Interviewer: The target is a toxin from bacteria, with this sequence: MKNFEWNEEKNKWLRERRDISFEEIAFYIENGGLLDTYKHPNQDRYHRQSIFVVRTDSYMYIVPYLEEESYYFLKTIIPHSRAKKRYSEGGK
The starting antibody, each chain numbered sequentially from its first residue, is: VH: QVQLQESGPGLVKPSETLSLTCAVSGYSSSGPSYLGWIRQPPGKGLEWIGSILGGLYTSYNPSLKSRVTISVDTSKNQFSLKLSSVTAADTAVYYCAGSGGYDLTFDNWGQGTLVTVSS VL: QSVLTQPPSVSAAPGQKVTISCSGSSSSTARLDISWYQQLPGTAPKLLIYDNSYRLSGIPDRFSGSKSGTSATLGITGLQTGDEADYYCGTETGSEELVFGGGTKLEIK

Here is the predicted structure of the unmutated complex.
Amino acid sequence: MKNFEWNEEKNKWLRERRDISFEEIAFYIENGGLLDTYKHPNQDRYHRQSIFVVRTDSYMYIVPYLEEESYYFLKTIIPHSRAKKRYSEGGK
Amino acid sequence: QVQLQESGPGLVKPSETLSLTCAVSGYSSSGPSYLGWIRQPPGKGLEWIGSILGGLYTSYNPSLKSRVTISVDTSKNQFSLKLSSVTAADTAVYYCAGSGGYDLTFDNWGQGTLVTVSS
Amino acid sequence: QSVLTQPPSVSAAPGQKVTISCSGSSSSTARLDISWYQQLPGTAPKLLIYDNSYRLSGIPDRFSGSKSGTSATLGITGLQTGDEADYYCGTETGSEELVFGGGTKLEIK
């Protein structure tokens, strides 16, 4: 697993607005919470964007990211009920 | 095909509320995409007003935040802007816009609608 | 907080090339991706370049973007009179705020 990087201003904003941080996401990804990874559906326009689907103790999250040569750059953290339904059996 | 179209009054009196609606087609107003409002005073540059993600999470320009509300009507696939307590400084072309990426890079724009604040 | 600075105007003759700069005011802008928008007279902005250097589908390859540190550049070669427009750079801050540069008027003389 490549290292994770992110914008720290965004991280603080996420903690305040969504009660979740990139550090927490990275922890869950490394400790059995990574349920799926998929590329953006519109590869012609968004070929660099991919998605981690992450289960935590409380929620399932969609985590858009860019894959760089030596790291993943995490863009944001979105709570998503659709991701929970899609992975409800696999998420455990 | 994503299409966006602004509608609303072109003239608003000072101190009243500017209210605009954007009809969206080609993707869901409640989906995991950003919908936003940008304005441009005549002869001036672009100013982001605010955005809504997934019909739930709003972000607003700090200079406008106390006067702005963005909301979604998922049954009509529309989102709206309300800007309260307008003055002549709020005269601008108002654009709605959308992004299919998980960021504020707007790849689809409405045609814009001029709103004039005047008595 | 970052401020994007663009020259107010640039000019060139048809067939020539031009560059338009977009400079961030702080080191935090080095990690932010830059987009470029074209606004033809009397029309809505149109996305040209996203993620610093990627052209939107349908944009001619004579439009190019690059970024180094806090400075981004839009390049336009083979200039045509139809390229006369205002050009804006934009970026998303860490607080989910969209910031535009002040815009650059391209005049074709």
């Amino acid at each position: 697993m490549k290292n994770f990087e992110w914008n720290e201003e965004k991280n603080k904003w996420l903690r305040e607005r969504r009660d979740i941080s990139f550090e927490e996401i990275a922890f869950y990804i490394e400790n059995g919470g990574l349920l799926d990874t998929y590329k953006h559906p519109n590869q012609d326009r968004y070929h660099r964007q991919s998605i981690f689907v992450v289960r935590t103790d409380s929620y399932m999250y969609i985590v858009p990211y860019l894959e760089e040569e030596s790291y993943y750059f995490l863009k944001t953290i979105i709570p998503h009920s659709r991701a929970k339904k899609r992975y409800s059996e696999g998420g455990k | 095909q994503v299409q966006l179209q602004e509608s609303g009054p072109g003239l608003v009196k000072p101190s009243e509320t500017l209210s605009l609606t954007c009809a969206v087609s080609g993707y869901s107003s409640s989906g995991p995409s950003y919908l936003g409002w940008i304005r441009q005073p005549p002869g001036k540059g672009l100013e982001w007003i605010g955005s809504i993600l997934g019909g739930l999470y709003t972000s607003y320009n700090p200079s406008l935040k106390s006067r702005v509300t963005i909301s979604v009507d998922t049954s009509k696939n529309q989102f709206s802007l309300k800007l309260s307590s307008v003055t002549a400084a709020d005269t601008a072309v108002y654009y709605c816009a959308g992004s299919g990426g998980y960021d504020l890079t707007f790849d689809n724009w409405g045609q814009g609608t001029l709103v004039t604040v005047s008595s | 907080q970052s401020v994007l600075t663009q020259p107010p105007s640039v000019s060139a003759a048809p067939g020539q090339k031009v560059t338009i700069s977009c400079s961030g005011s702080s080191s935090s802008t080095a990690r932010l991706d830059i987009s470029w928008y074209q606004q033809l007279p009397g029309t809505a902005p149109k996305l040209l370049i996203y993620d610093n250097s990627y052209r939107l589908s349908g944009i001619p390859d004579r439009f190019s973007g690059s970024k180094s540190g806090t400075s981004a550049t839009l390049g336009i070669t083979g200039l045509q009179t139809g390229d006369e427009a205002d050009y804006y750079c934009g970026t998303e801050t860490g607080s989910e705020e969209l910031v535009f540069g002040g815009g650059t008027k391209l005049e074709i003389k």
Every structure and every binding outcome discussed here comes from computation, not from measurement. The first mutant has leucine in place of VL Ser95. What is the expected effect on binding?

Designer: In the starting design, which is our first reference, VL Ser95 hydrogen-bonds to the target's Glu9 and packs against its Trp13. The mutation is expected to diminish binding, so the reference stays. The model cannot place the leucine reliably, so its new contacts are unknown. A likely reason is that leucine has no polar group to offer Glu9.

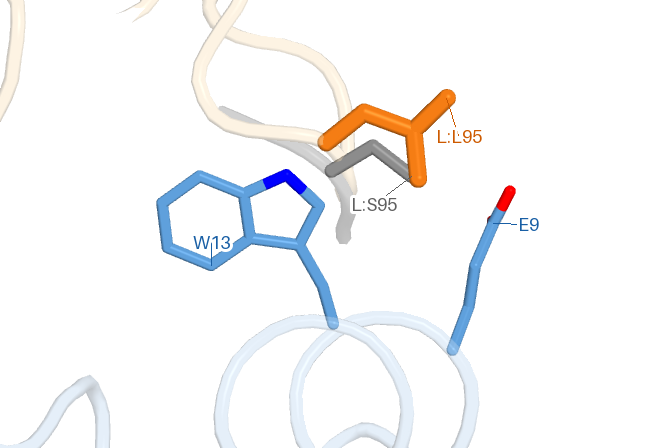
Leucine in place of VL Ser95 (old side chain gray, new one orange), near the target's Glu9 and Trp13 (blue). In every panel, a dashed line is a polar contact in that particular model; some don't hold up in repeat predictions, and the text doesn't count them.

Interviewer: Next, arginine in place of VH Tyr57. Is that affinity-enhancing, affinity-reducing or neutral?

Designer: VH Tyr57 lies across the target's Arg18 and Pro79. I class the mutant as affinity-reducing, by prediction, and the reference is unchanged. The arginine's position is too uncertain to read contacts from. Probably it suffers from bringing a positive charge close to Arg18, which is positive too.

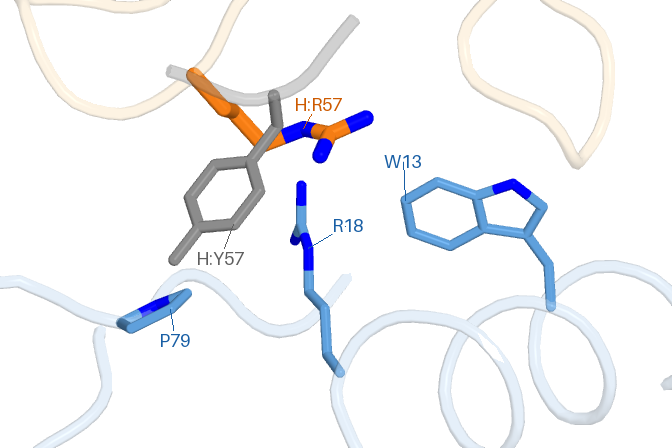
Arginine in place of VH Tyr57, with the target's Trp13, Arg18 and Pro79.

Interviewer: Now leucine in place of VH Tyr102. Does that do anything to binding at all?

Designer: VH Tyr102 packs against four target residues: His40, Ile51, Pro64 and Ile78. Yes, the mutation is predicted to weaken binding, and we keep the reference. Again the new side chain has no dependable placement. Leucine is greasy enough for this patch, so what it probably lacks is the broad aromatic ring.

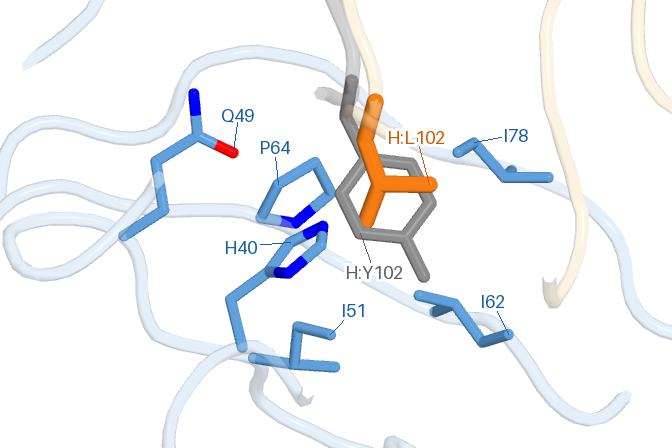
Leucine in place of VH Tyr102, with the target's His40, Gln49, Ile51, Ile62, Pro64 and Ile78.

Interviewer: Two mutations together: phenylalanine in place of VH Leu53 and leucine in place of VL Glu96. What effect do you expect?

Designer: VH Leu53 packs on the target's Ile78. VL Glu96 packs on Lys10 and Trp13 and forms salt bridges with Lys10 and Arg18. The pair is expected to diminish binding greatly, so neither mutation is kept. Neither new side chain is placed with confidence. Losing a negative charge that faces two positive ones is the likelier culprit, but the mutations are not tested apart.

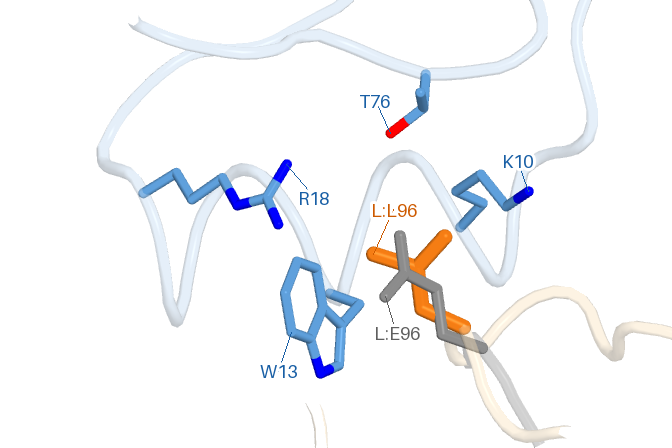
Leucine in place of VL Glu96, with the target's Lys10, Trp13, Arg18 and Thr76.

Interviewer: Histidine in place of VL Leu56: how do you classify it?

Designer: VL Leu56 packs on the target's Arg45. The mutant is neutral by prediction, and the reference carries on without it. Histidine still packs on Arg45. Elsewhere, the backbone of VH Gly100 gains a hydrogen bond to the target's Tyr46, while VL Tyr54 stops packing on His47. Preserved contact with Arg45 probably explains the small effect.

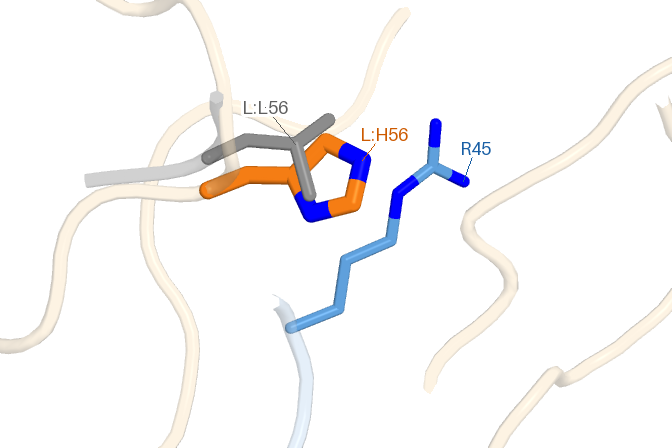
Histidine in place of VL Leu56, with the target's Arg45.

Interviewer: Asparagine in place of VH Gly54. Does it change binding?

Designer: VH Gly54 makes no lasting contact with the target. Yes, the mutation is predicted to strengthen binding, and this mutant becomes the reference. Yet the asparagine only brushes the target's Ile78, and VL Glu96 no longer packs on Lys10. These contacts do not account for the gain.

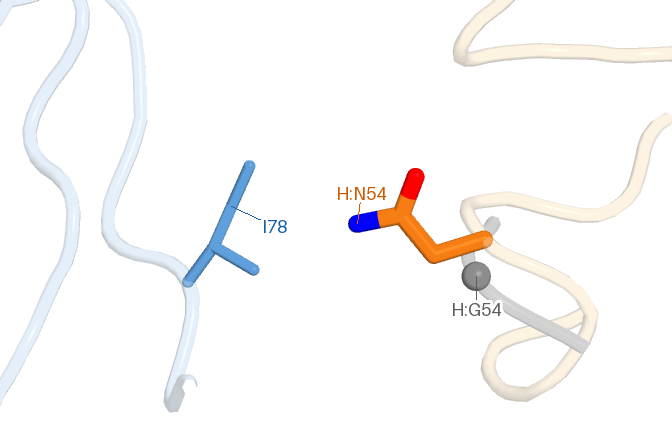
Asparagine in place of VH Gly54, with the target's Ile78.

Interviewer: Back to VH Tyr102, this time with glutamate in its place. What is the expected effect?

Designer: In the new reference, VH Tyr102 keeps its packing on the target's His40, Ile51, Pro64 and Ile78, and its backbone also hydrogen-bonds to Gln49. Glutamate is expected to diminish binding severely, so the reference stands. Its modelled position is unreliable. The probable problem is a charged group where the target is largely oily.

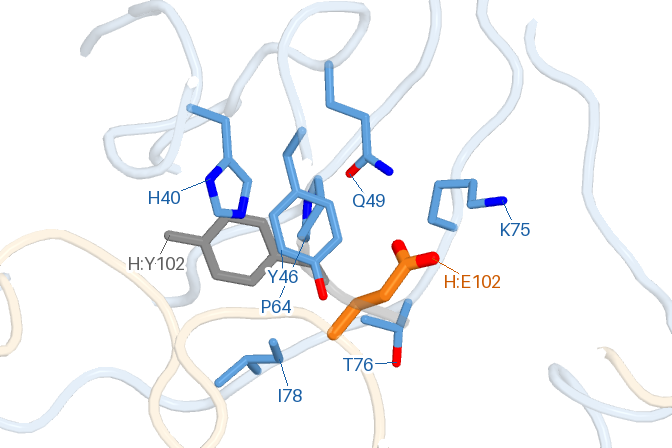
Glutamate in place of VH Tyr102, with the target's His40, Tyr46, Gln49, Pro64, Lys75, Thr76 and Ile78.

Interviewer: And phenylalanine in place of VH Tyr102? Enhancing, reducing or neutral?

Designer: The starting contacts are those I just gave. This one is predicted to be neutral, and the tyrosine stays in the reference. Phenylalanine packs on the same four target residues. The backbone hydrogen bond to Gln49 disappears, while VL Asp51 gains a salt bridge with the target's Arg48. The aromatic ring seems to matter more here than tyrosine's hydroxyl.

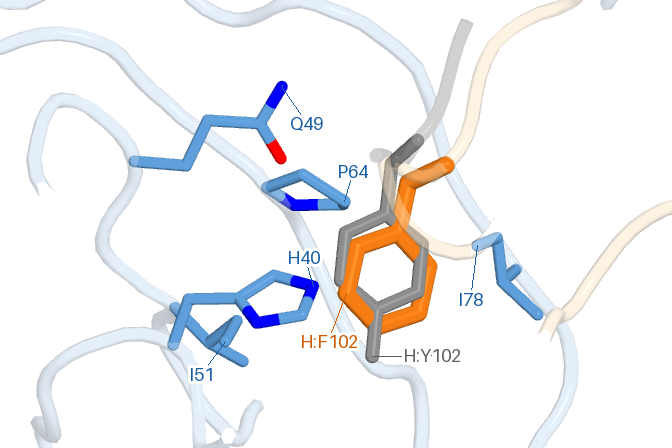
Phenylalanine in place of VH Tyr102, with the target's His40, Gln49, Ile51, Pro64 and Ile78.

Interviewer: Isoleucine in place of VH Tyr57, together with lysine in place of VL Arg31. Does the pair do anything to binding?

Designer: VH Tyr57 now packs only on the target's Pro79, and VL Arg31 lightly touches Asn7. Yes, the pair is predicted to strengthen binding, and both mutations enter the reference. Isoleucine still packs on Pro79, lysine still grazes Asn7, and VL Leu56 loses its packing on Arg45. A compact, oily side chain plausibly suits the proline, but the gain cannot be assigned to either mutation.

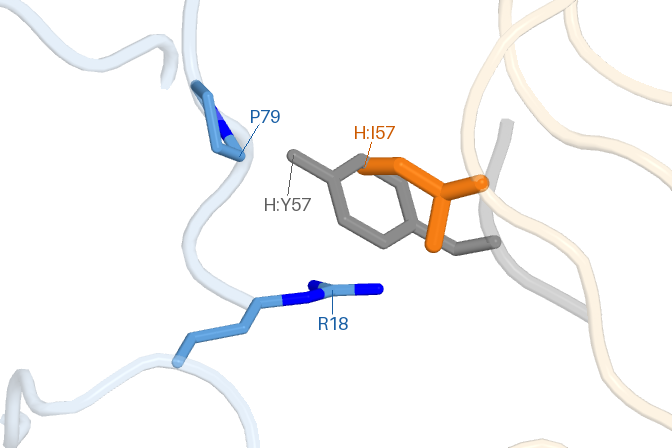
Isoleucine in place of VH Tyr57, with the target's Arg18 and Pro79.

Interviewer: Now isoleucine in place of VH Gly100 and threonine in place of VL Ser95. What do you expect?

Designer: The backbone of VH Gly100 hydrogen-bonds to the target's His40 and Tyr46; VL Ser95 packs on Trp13. Together the mutations are expected to diminish binding greatly, and both are dropped. Threonine still packs on Trp13, and the isoleucine packs on Asn42 and Tyr46, but the whole pose shifts. VL Asp33 gains a salt bridge with Lys75. Against that, backbone hydrogen bonds from VH positions 100 and 101 to Tyr46, and from VH Tyr102 to Gln49, are lost, which may explain the drop.

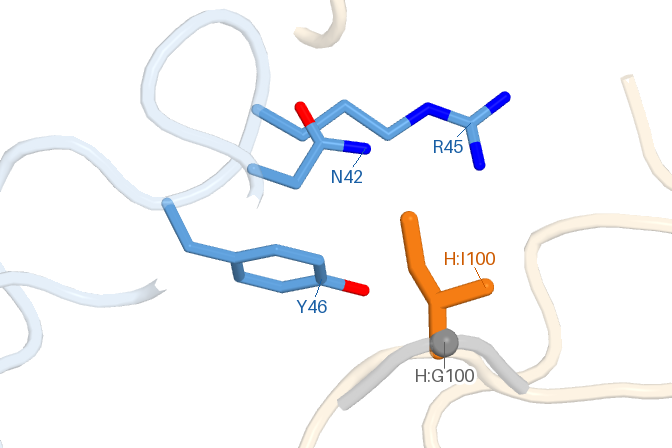
Isoleucine in place of VH Gly100, with the target's Asn42, Arg45 and Tyr46.

Interviewer: Aspartate in place of VH Gly101, with valine in place of VL Leu56. How do you classify that?

Designer: The backbone of VH Gly101 hydrogen-bonds to the target's Tyr46, and VL Leu56 has slight contact with Arg45. The mutant is strongly affinity-reducing by prediction, so the reference holds. The aspartate packs on Tyr46 and forms a salt bridge with Lys75, while the valine touches nothing steadily. The lost backbone hydrogen bond may contribute, but the contacts leave so large a drop mostly unexplained.

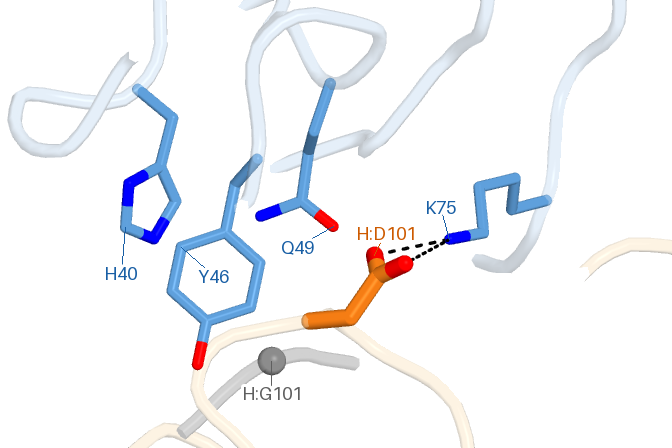
Aspartate in place of VH Gly101, with the target's His40, Tyr46, Gln49 and Lys75.

Interviewer: Arginine in place of VL Tyr54 and lysine in place of VL Gly94. Any effect on binding?

Designer: VL Tyr54 packs on the target's His47 and Arg48 and hydrogen-bonds to Arg48. VL Gly94 lightly touches Glu9, Lys10 and Trp13. Yes, the pair is predicted to weaken binding greatly, and neither mutation is kept. The new arginine contacts His47 but sits near the like-charged Arg48. The new lysine packs on Glu9 and Lys10, and VL Glu92 loses its salt bridge with Lys10. Extra positive charge against a positive surface is the likely fault, though the two are not separated.

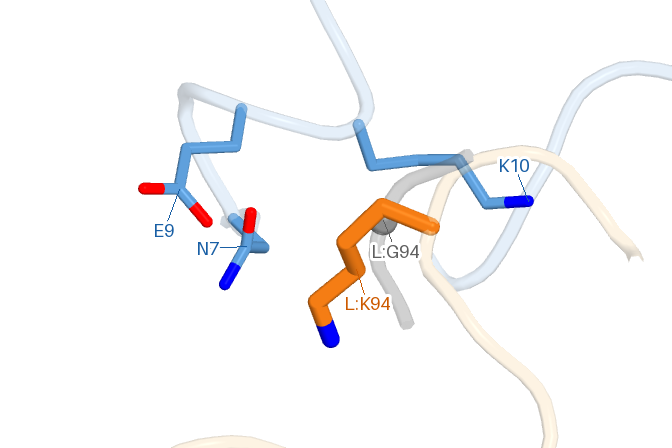
Lysine in place of VL Gly94, with the target's Asn7, Glu9 and Lys10.

Interviewer: Glutamine in place of VH Asp103, plus phenylalanine in place of VL Asp51. What is the expected effect?

Designer: VH Asp103 hydrogen-bonds to the target's Gln49; VL Asp51 packs on Arg48 and forms a salt bridge with it. The pair is expected to diminish binding, and the reference stays put. The glutamine packs on Lys75 instead, and the phenylalanine on Gln49 and Leu66. The backbones of VH Gly100 and Gly101 also lose their hydrogen bonds to Tyr46. Removing two negative charges near positive target residues probably hurts, with the share of each unknown.

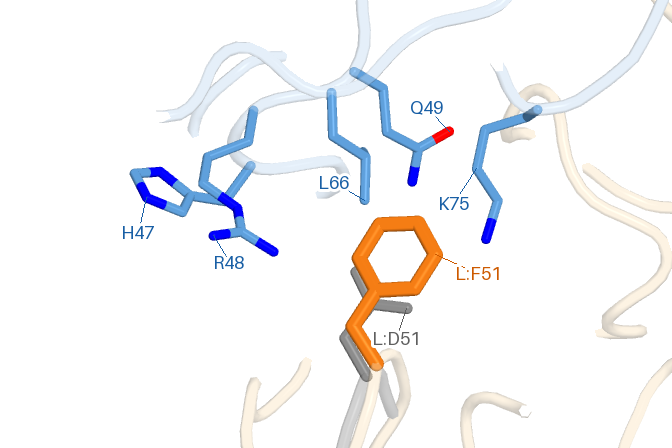
Phenylalanine in place of VL Asp51, with the target's His47, Arg48, Gln49, Leu66 and Lys75.

Interviewer: Glutamate in place of VH Gly100, with phenylalanine in place of VL Gly94. Enhancing, reducing or neutral?

Designer: The backbone of VH Gly100 hydrogen-bonds to the target's His40 and Tyr46, and VL Gly94 makes only light contact. The mutant is strongly affinity-enhancing by prediction, so both mutations join the reference. The glutamate keeps both backbone hydrogen bonds and packs on Tyr46. The phenylalanine packs on Asn7, Glu9 and Lys10, and its backbone hydrogen-bonds to Lys10. VH Ser99 also gains a hydrogen bond to Tyr46, though VL Glu92 loses its salt bridge with Lys10. Added contact at two former glycines is a plausible reason, but the credit cannot be divided.

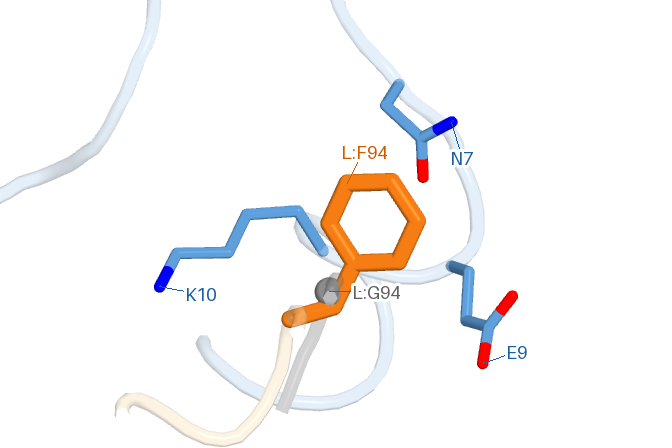
Phenylalanine in place of VL Gly94, with the target's Asn7, Glu9 and Lys10.

Interviewer: Threonine in place of VH Ile57 and lysine in place of VH Ser99. Does that alter binding?

Designer: VH Ile57 packs on the target's Pro79, and VH Ser99 hydrogen-bonds to Tyr46. Yes, the pair is predicted to weaken binding greatly, so the reference is kept. Threonine only skims Arg18 and Pro79. The lysine keeps the hydrogen bond and packs on Tyr46, but the pose shifts, and VH Glu100 and Gly101 lose their backbone hydrogen bonds to Tyr46. Those losses may be the cause; which mutation brings them on is unclear.

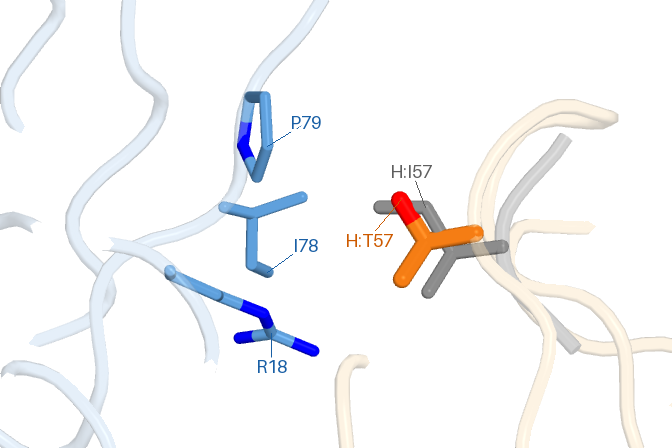
Threonine in place of VH Ile57, with the target's Arg18, Ile78 and Pro79.

Interviewer: A small one: serine in place of VH Thr105. What is the expected effect?

Designer: VH Thr105 has only slight contact with the target's Arg45. Even so, the mutation is expected to diminish binding greatly, and the threonine stays. The serine just grazes Tyr46. The pose shifts, and VH Ser99 and Glu100 lose their hydrogen bonds to Tyr46. Those losses fit the result, but the direct contacts do not show why so modest a change triggers them.

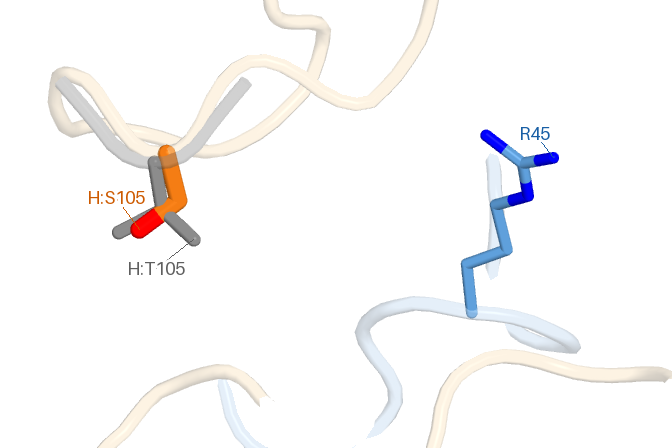
Serine in place of VH Thr105, with the target's Arg45.

Interviewer: Asparagine in place of VH Ser99 and glutamine in place of VL Glu92. How do you classify the pair?

Designer: VH Ser99 hydrogen-bonds to the target's Tyr46, and VL Glu92 barely meets Lys10. The mutant is predicted to be neutral, and the reference remains as it is. The asparagine has only light contact with Tyr46, the glutamine has no steady contact, and VH Asp107 now packs on Arg45. The serine's hydrogen bond is apparently not essential.

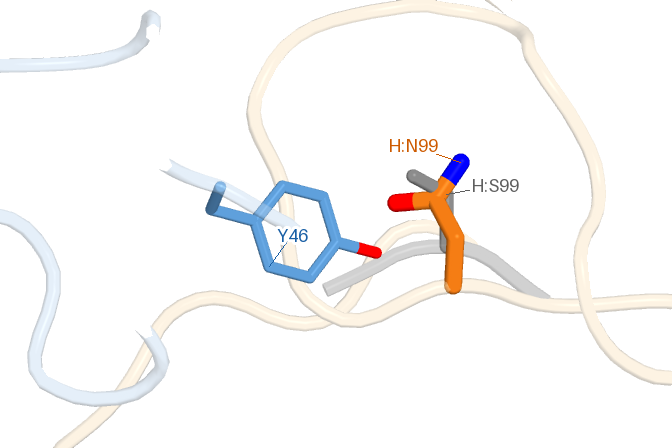
Asparagine in place of VH Ser99, with the target's Tyr46.

Interviewer: So which design ends up best?

Designer: The reference with glutamate in place of VH Gly100 and phenylalanine in place of VL Gly94. It also carries asparagine at VH 54, isoleucine at VH 57 and lysine at VL 31, and it is predicted to bind far better than the start. Its sequence is: VH: QVQLQESGPGLVKPSETLSLTCAVSGYSSSGPSYLGWIRQPPGKGLEWIGSILNGLITSYNPSLKSRVTISVDTSKNQFSLKLSSVTAADTAVYYCAGSEGYDLTFDNWGQGTLVTVSS VL: QSVLTQPPSVSAAPGQKVTISCSGSSSSTAKLDISWYQQLPGTAPKLLIYDNSYRLSGIPDRFSGSKSGTSATLGITGLQTGDEADYYCGTETFSEELVFGGGTKLEIK

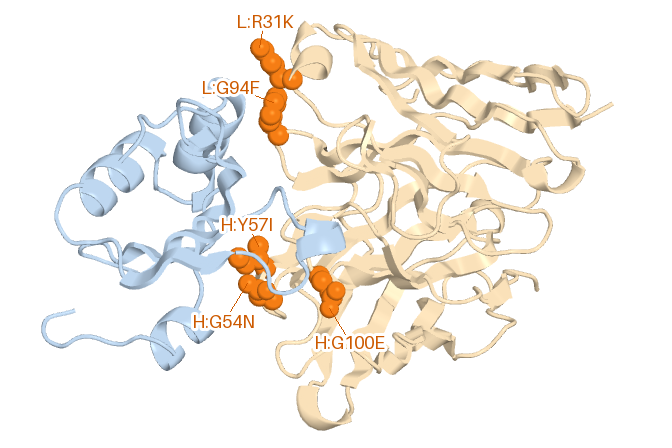
The whole final complex, target pale blue and binder pale orange, with the side chains that differ from the start as orange spheres.

Interviewer: What, then, does this target want from a binder?

Designer: The predictions favor an aromatic ring at VH 102, set against the target's Ile51, Pro64 and Ile78. Tyrosine and phenylalanine serve about equally; leucine and glutamate do not. At VH 57, beside Pro79, they favor a compact oily residue and disfavor arginine.

Much of the surface is positive, so acids are worth keeping at VL 96, facing Lys10 and Arg18, and probably at VL 51 and VH 103. Added positive charge looks risky at VL 54 and 94, though those two changed together. Serine suits VL 95; leucine does not.

Around Tyr46, the backbone hydrogen bonds from VH 100 and 101 deserve protection. Glutamate at VH 100 keeps them in the model, whereas isoleucine there and aspartate at VH 101 come with losses, each alongside a second mutation. Phenylalanine at VL 94 adds contact near Lys10, but shares its credit with that glutamate. VH Thr105 is best left alone, while VL 56 tolerates histidine.

Asparagine at VH 54 is favored by itself, and in the final model it hydrogen-bonds to the target's His80. Whether any of this holds for real binding remains untested.